# Designing a minibinder against a Moraxella protein E-like domain

A tyrosine sits on a loop at one side of this binding site, offering a broad aromatic face to pack against and a hydroxyl for hydrogen bonding. It belongs to our target, the surface-adhesin protein E-like domain-containing protein from Moraxella. The rest of the site spreads over neighbouring strands and loops to the start of a helix.

The target sequence: MTRLYPIALMLMTALTALPAQAADWRYILTDSDNMTIHVDYDSLKRHSFTSGGRYYTAWTKWTYPSAQKTYDGKLYRETKDFQYFDCSNQKWDFDAVYYYTSTGQQVDSATQTVSTTSSATWQRMIPDSIGAATLDSVCSLARQKFGSI

The starting design, a helical minibinder of 94 residues: MRDFEELDLEELRFSSPEEVREFLRELIDFLEESGGDEVAEKLAQRILVQVKEEFEDREEFFEFLDELEEEDEELAEKVRELAFIVEIKRRGIF

Predicted structure:
Amino acid sequence: MTRLYPIALMLMTALTALPAQAADWRYILTDSDNMTIHVDYDSLKRHSFTSGGRYYTAWTKWTYPSAQKTYDGKLYRETKDFQYFDCSNQKWDFDAVYYYTSTGQQVDSATQTVSTTSSATWQRMIPDSIGAATLDSVCSLARQKFGSI
Amino acid sequence: MRDFEELDLEELRFSSPEEVREFLRELIDFLEESGGDEVAEKLAQRILVQVKEEFEDREEFFEFLDELEEEDEELAEKVRELAFIVEIKRRGIF
């Protein structure tokens, strides 16, 4: 007495997962406390505001030489921020920040809404700030990657 | 019934921790009534920056939040979430 049980549910073989594209971290600056900033050049993208004009998005990575503390007491050494850049109006915003230990464990995060109609509600850069230097460098990279404007 | 849109941030002053607590309760209520409107969120962030100016430093503000948590855990949590965004903006990015 022979029973055939076809094991035909194996059709969903190993999904063809495309390899995750590795980040291309480009150095931006080191501040006076030895914090460093990098931007992921591969994530750097050009967009249009709904109202017209252009903005850019990219991941930035902030790395600290010593443990930092969130306002609720969690220790971190690194953040990855998803940032929005308006090069024409010298404005910046972010919609997410993720906090990591030195071993890459995520310990915290923060998110907010960012308008893409215009940059009217975005943060204006303070002259001579770390933010202004980061914006200038990212905007320079954007001109390199996408051409003028 | 505070009108946060007409608030004079430069004249914002508090006489006591209780006054700060009640002000923050009203601010969080305003945010929640807005349903997460971006304009309301950005306004609340600017207002919280001014509230933090009443404190000597970051640690004094955190101590205030710890005390607030003992009295009203839910309010303290919501204020900390807003403060998290404000702290990111002040981290030298600006």

A script chose the mutations, and each round was compared with the best design so far. Every structure, gain, loss and tie described here is a computational estimate, not a measurement.

## Round 1: Phe94 to Tyr

The binder's last residue, Phe94, lay in a loop and packed against the target's Gln123 and Ile126. Adding a hydroxyl to its ring was predicted to be neutral, so the starting design stayed. The tyrosine only grazed the target's Ser129 and Ile130, while the binder's Ile93 took up contact with Ile126. That handover suggests the terminal ring's packing was replaceable.

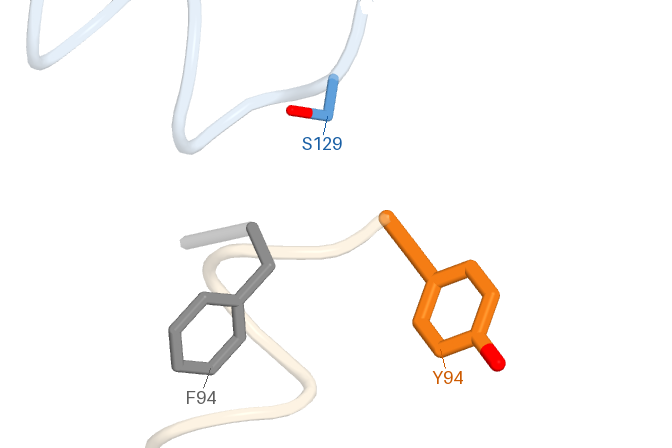
Binder Phe94 to Tyr near target Ser129, with the old binder laid onto the new pose, the old side chain gray, the new one orange and target residues blue. These views use one predicted model apiece and draw its polar contacts as dashes; only those that persist from model to model count as bonds in the text.

## Round 2: Phe84 to Trp

In the binder's fourth helix, Phe84 rested on the target's Thr70, Tyr71 (the loop tyrosine), Tyr99, Asp108, Ser109 and Ala110. Tryptophan made no appreciable difference to the prediction and was not kept. The larger ring held most of these partners but lost Tyr99 and Ser109, so extra bulk apparently bought no better fit.

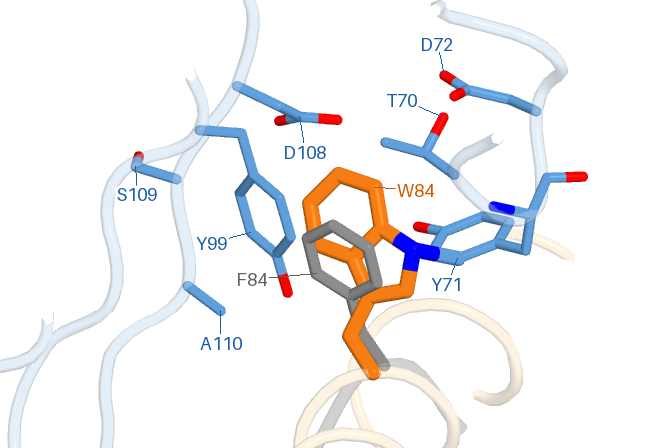
Binder Phe84 to Trp beside target Tyr71, Tyr99 and Asp108 to Ala110.

## Round 3: Ile88 to Gly and Phe94 to Val

One turn along that helix, Ile88 packed on the target's own Phe94 and Val97, while the binder's Phe94 touched Gln123 and Ile126. The pair was predicted to be strongly deleterious and was discarded. The variant could not be placed on the target with confidence. Glycine is a plausible culprit, since it removes a hydrophobic side chain and favors helices poorly, but neither mutation was tested alone.

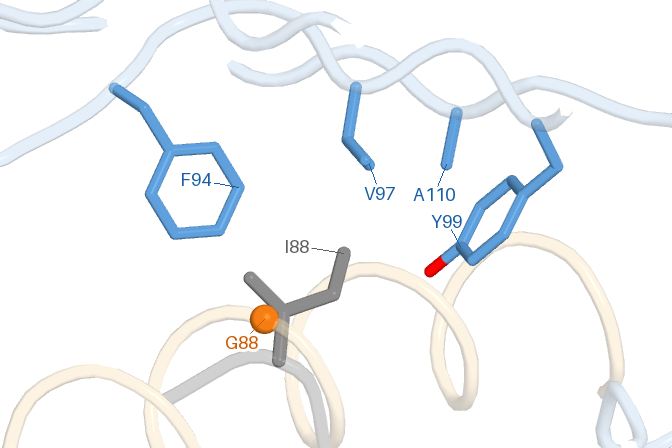
Binder Ile88 to Gly beside target Phe94, Val97, Tyr99 and Ala110.

## Round 4: Arg58 to Leu

From the binder's third helix, Arg58 hydrogen-bonded to the backbone of the target's Lys69. Leucine was predicted to be neutral and was left behind. It could not make that bond and merely brushed the target's Tyr71, which suggests the bond contributed little.

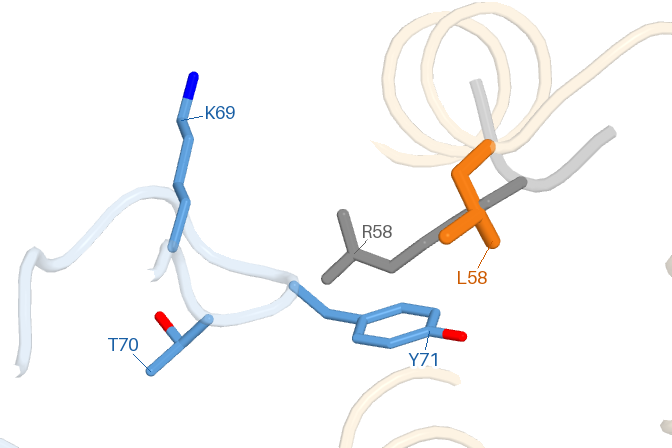
Binder Arg58 to Leu near target Lys69, Thr70 and Tyr71.

## Round 5: Ile88 to Leu and Gly92 to Ser

The binder's Ile88 covered the target's Phe94 and Val97, and Gly92, near the end of the same helix, made backbone hydrogen bonds with Ile130 and Gly131. Together the mutations came out neutral in the prediction, leaving the starting design in place.

Leucine kept the same hydrophobic partners. Serine lost the bond to Ile130 but kept Gly131, bonded to Gln123 and Ser129, and packed on Trp92. These conservative swaps seem to have traded one workable arrangement for another.

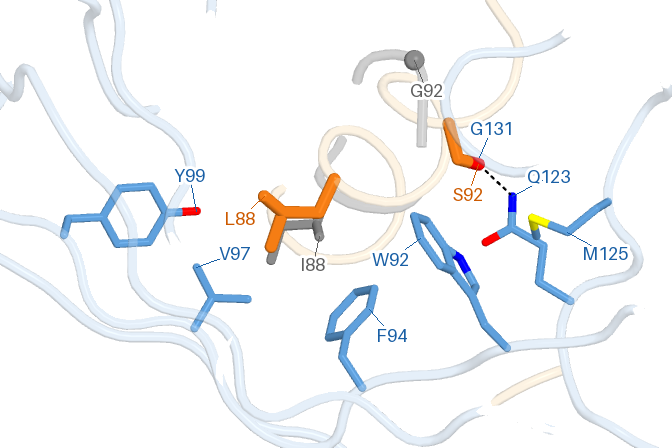
Binder Ile88 to Leu and Gly92 to Ser among target Trp92, Phe94, Val97, Gln123 and Gly131.

## Round 6: Lys42 to Glu and Ile85 to Gly

Lys42, in the binder's second helix, formed a salt bridge with the target's Asp93 and a hydrogen bond with Gln112. Ile85, in the fourth, packed on the target's Phe94 and Gln112. A strongly deleterious effect was predicted, and the pair was dropped.

No reliable binding arrangement emerged. Glutamate would put a negative charge beside Asp93, and glycine would strip away hydrophobic packing, so either or both could be responsible.

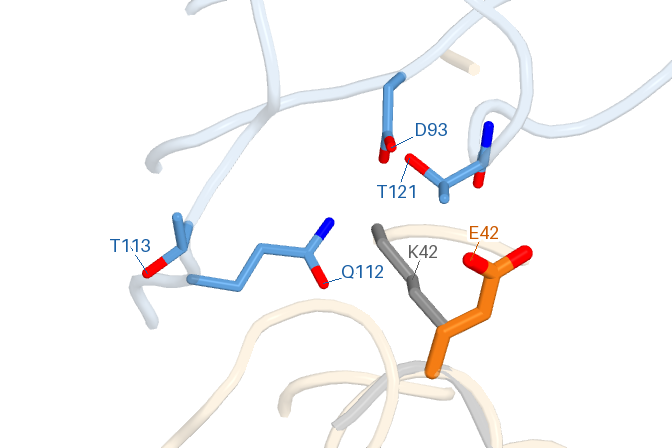
Binder Lys42 to Glu near target Asp93 and Gln112, with the variant laid onto the earlier design's pose.

## Round 7: Ile85 to His

Here the binder's Ile85 changed alone, at its station against the target's Phe94 and Gln112. Histidine was predicted to be severely deleterious and was rejected. Again the model settled on no trustworthy pose. A flat, polar ring probably makes a poor substitute for a branched hydrocarbon against the target's phenylalanine.

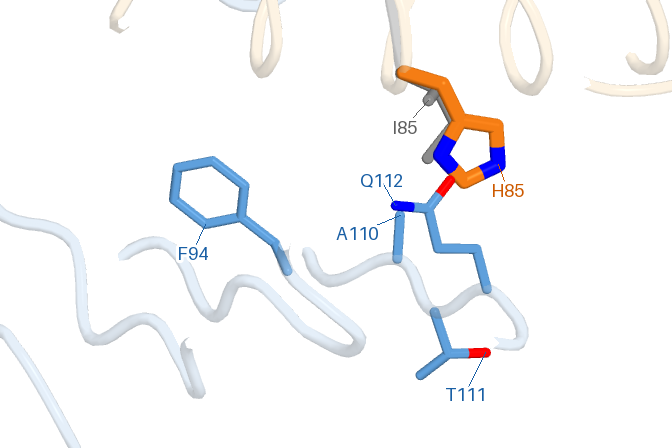
Binder Ile85 to His beside target Phe94, Ala110, Thr111 and Gln112.

## Round 8: Phe62 to Met

Phe62, in the binder's third helix, leaned on the target's Tyr71. Methionine was predicted to be strongly beneficial, and this variant became the best design so far.

Met62 kept Tyr71 and also reached Lys69. Elsewhere, the binder's Arg58 packed on Tyr71, Ile85 gained Thr111, and Glu41 bonded to the backbone of Thr113. A flexible side chain may have let the binder settle around the tyrosine loop better than a rigid ring did.

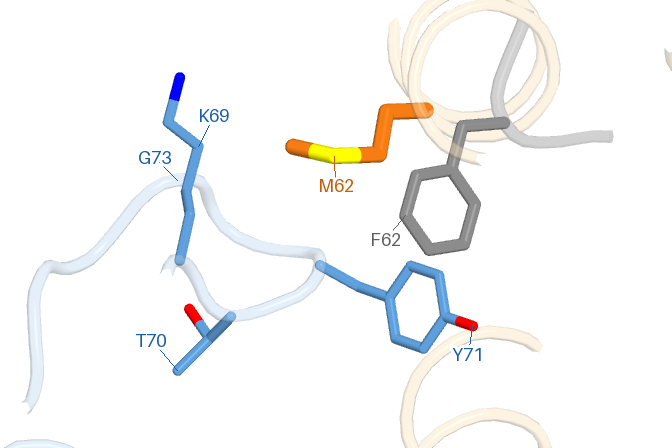
Binder Phe62 to Met beside target Lys69, Thr70, Tyr71 and Gly73.

## Round 9: Glu81 to Lys

In the design carrying Met62, the fourth helix's Glu81 made only glancing contact with the target's Ala110 and Thr111. Reversing its charge brought a large predicted benefit, and the lysine was carried forward.

Lys81 formed a salt bridge with the target's Asp108, hydrogen-bonded to the backbone of Ser109 and packed on Ala110. Offering a positive charge to this acidic strand likely explains the gain, which came despite lost contacts, including a salt bridge from the binder's Lys89 to Asp93.

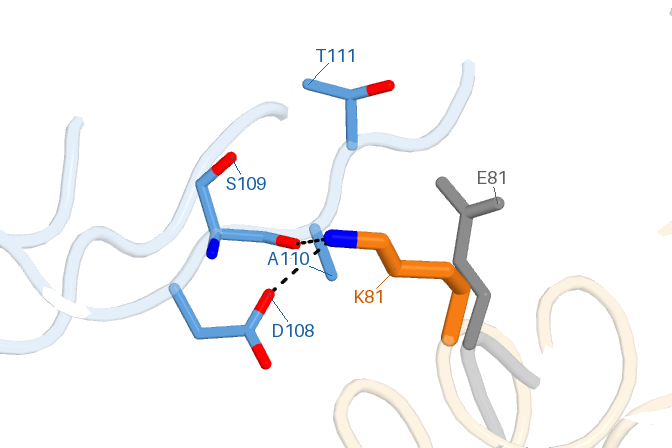
Binder Glu81 to Lys beside target Asp108, Ser109, Ala110 and Thr111.

## Round 10: Phe84 to Met and Phe94 to Gln

The binder's Phe84 now packed on the target's Thr70, Tyr71, Tyr99, Asp108 and Ala110, while its terminal Phe94 made a backbone hydrogen bond with Ile130. The combination was predicted to be beneficial, and both mutations joined the best design so far.

Met84 left Thr70 and Tyr71 and lay over Tyr99 and Asp108 to Ala110. Gln94 kept the backbone bond, and the binder's Gly92 regained one with Gly131. Methionine may follow the strand surface more easily, but the credit cannot be divided between the two changes.

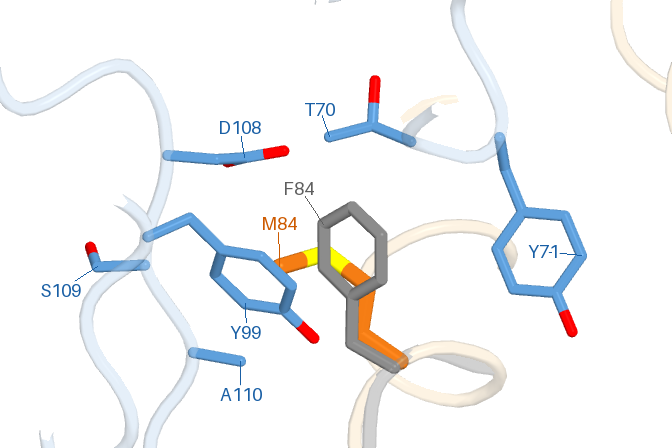
Binder Phe84 to Met beside target Tyr71, Tyr99 and Asp108 to Ala110.

## Round 11: Gln94 to Thr

The binder's new Gln94 held the target's Ile130 through its backbone alone. Threonine was neutral by prediction, so glutamine stayed. The same bond persisted, as expected for a contact that does not involve the side chain.

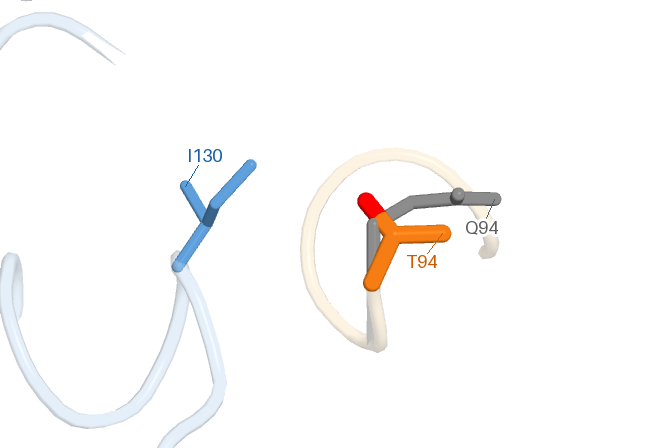
Binder Gln94 to Thr beside target Ile130.

## Round 12: Ile85 to Pro and Lys89 to Arg

By now the binder's Ile85 packed on the target's Phe94, Ala110, Thr111 and Gln112. Lys89, a turn away, touched that same phenylalanine and hydrogen-bonded to Gln112 and, through its backbone, Gln123. These mutations were predicted to be strongly deleterious and were not adopted.

Arg89 gained a salt bridge with Asp93, but Pro85 lost Thr111 and Gln112. Proline also lacks the backbone hydrogen that a helix relies on. It is the likelier cause, given round 7, though it was not isolated.

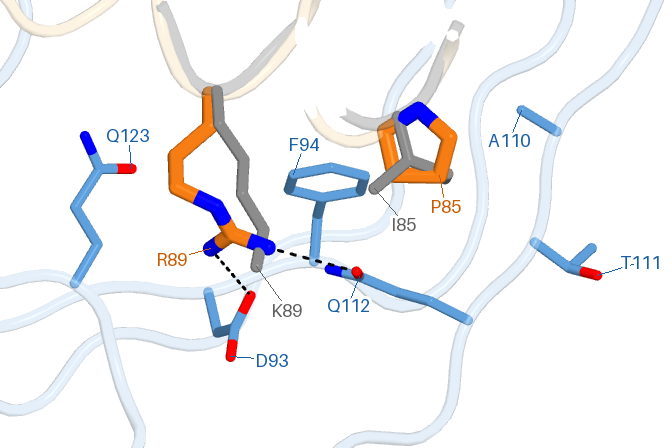
Binder Ile85 to Pro and Lys89 to Arg near target Asp93, Phe94, Gln112 and Gln123.

## Round 13: Glu38 to His

In the binder's second helix, Glu38 packed on the target's Thr113, Ser115 and Thr121 and hydrogen-bonded to the latter two, while sitting near the like-charged Asp93. The prediction for histidine was neutral, and glutamate remained. His38 kept the packing but lost both the bonds and the repulsion, changes that may have cancelled out.

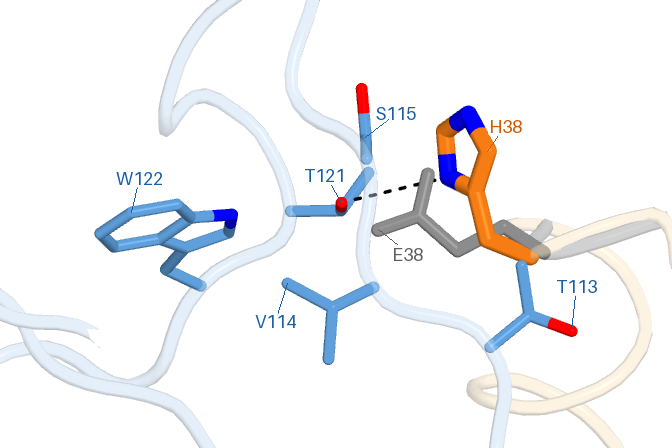
Binder Glu38 to His beside target Thr113, Ser115 and Thr121.

## Round 14: Ile93 to Thr

At the tip of the binder's fourth helix, Ile93 rested against the target's Ile126. Threonine was predicted to change little and was not retained. It still packed on Ile126, so a smaller, partly polar side chain appears to suffice here.

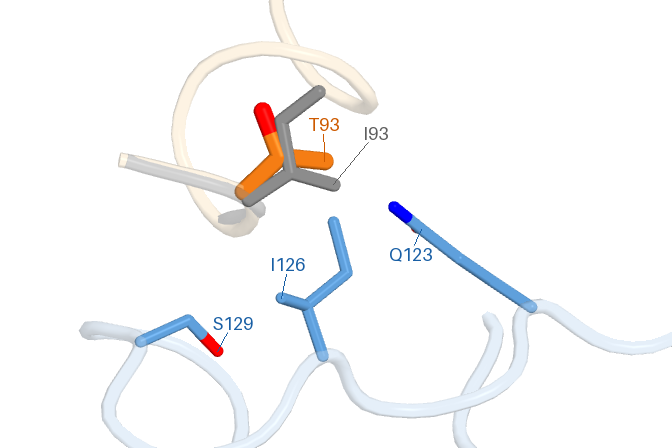
Binder Ile93 to Thr near target Gln123, Ile126 and Ser129.

## Round 15: Glu38 to Asp

This mutation shortened the binder's Glu38, which lay along the target's Thr113, Ser115 and Thr121, close to Asp93. The predicted effect was neutral, so the best design so far stood. Aspartate kept the Thr113 packing and Thr121 hydrogen bond, but lost Ser115 and no longer crowded Asp93. As with histidine, small losses and gains may have balanced.

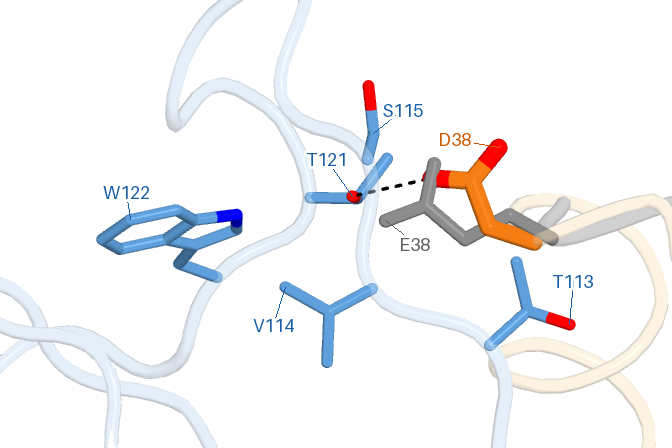
Binder Glu38 to Asp beside target Thr113, Ser115 and Thr121.

## The best design

The design from round 10 was the overall best, carrying Phe62 to Met, Glu81 to Lys, Phe84 to Met and Phe94 to Gln. It was predicted to be far better than the start, with a confidently modelled interface.

Its sequence: MRDFEELDLEELRFSSPEEVREFLRELIDFLEESGGDEVAEKLAQRILVQVKEEFEDREEFMEFLDELEEEDEELAEKVRKLAMIVEIKRRGIQ

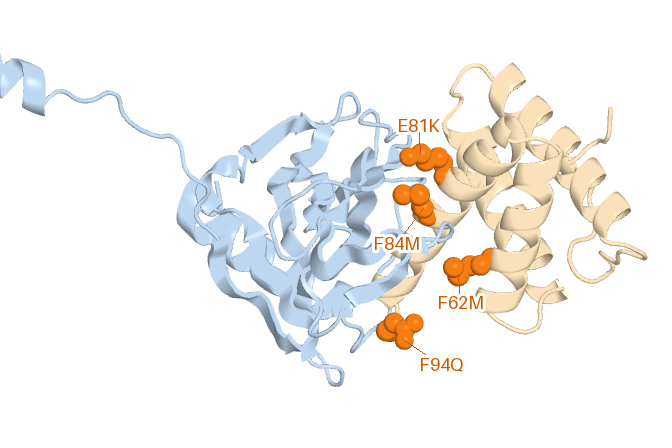
The whole final complex, with the target pale blue, the binder pale orange and side chains that differ from the start as orange spheres.

## What this target wants

The predictions favor a hydrophobic centre on the binder's fourth helix: Ile85 against the target's Phe94, isoleucine or leucine at 88 over Phe94 and Val97, and Met84 over Tyr99, although that methionine's benefit was seen only alongside Gln94. The clearest gains came from flexible Met62 against the target's Tyr71 and positive Lys81 facing Asp108.

The binder's Lys42 paired with Asp93 and its Arg91 with Asp81 in the model, but neither was changed alone, so their importance is inferred. Binder positions 38, 58, 93 and 94 tolerated the single substitutions tried.

Above all, the predictions argue against replacing Ile85, since every variant without it fared far worse. They also counsel caution with glycine or proline in the middle of that helix, and with acidic side chains facing the target's aspartates.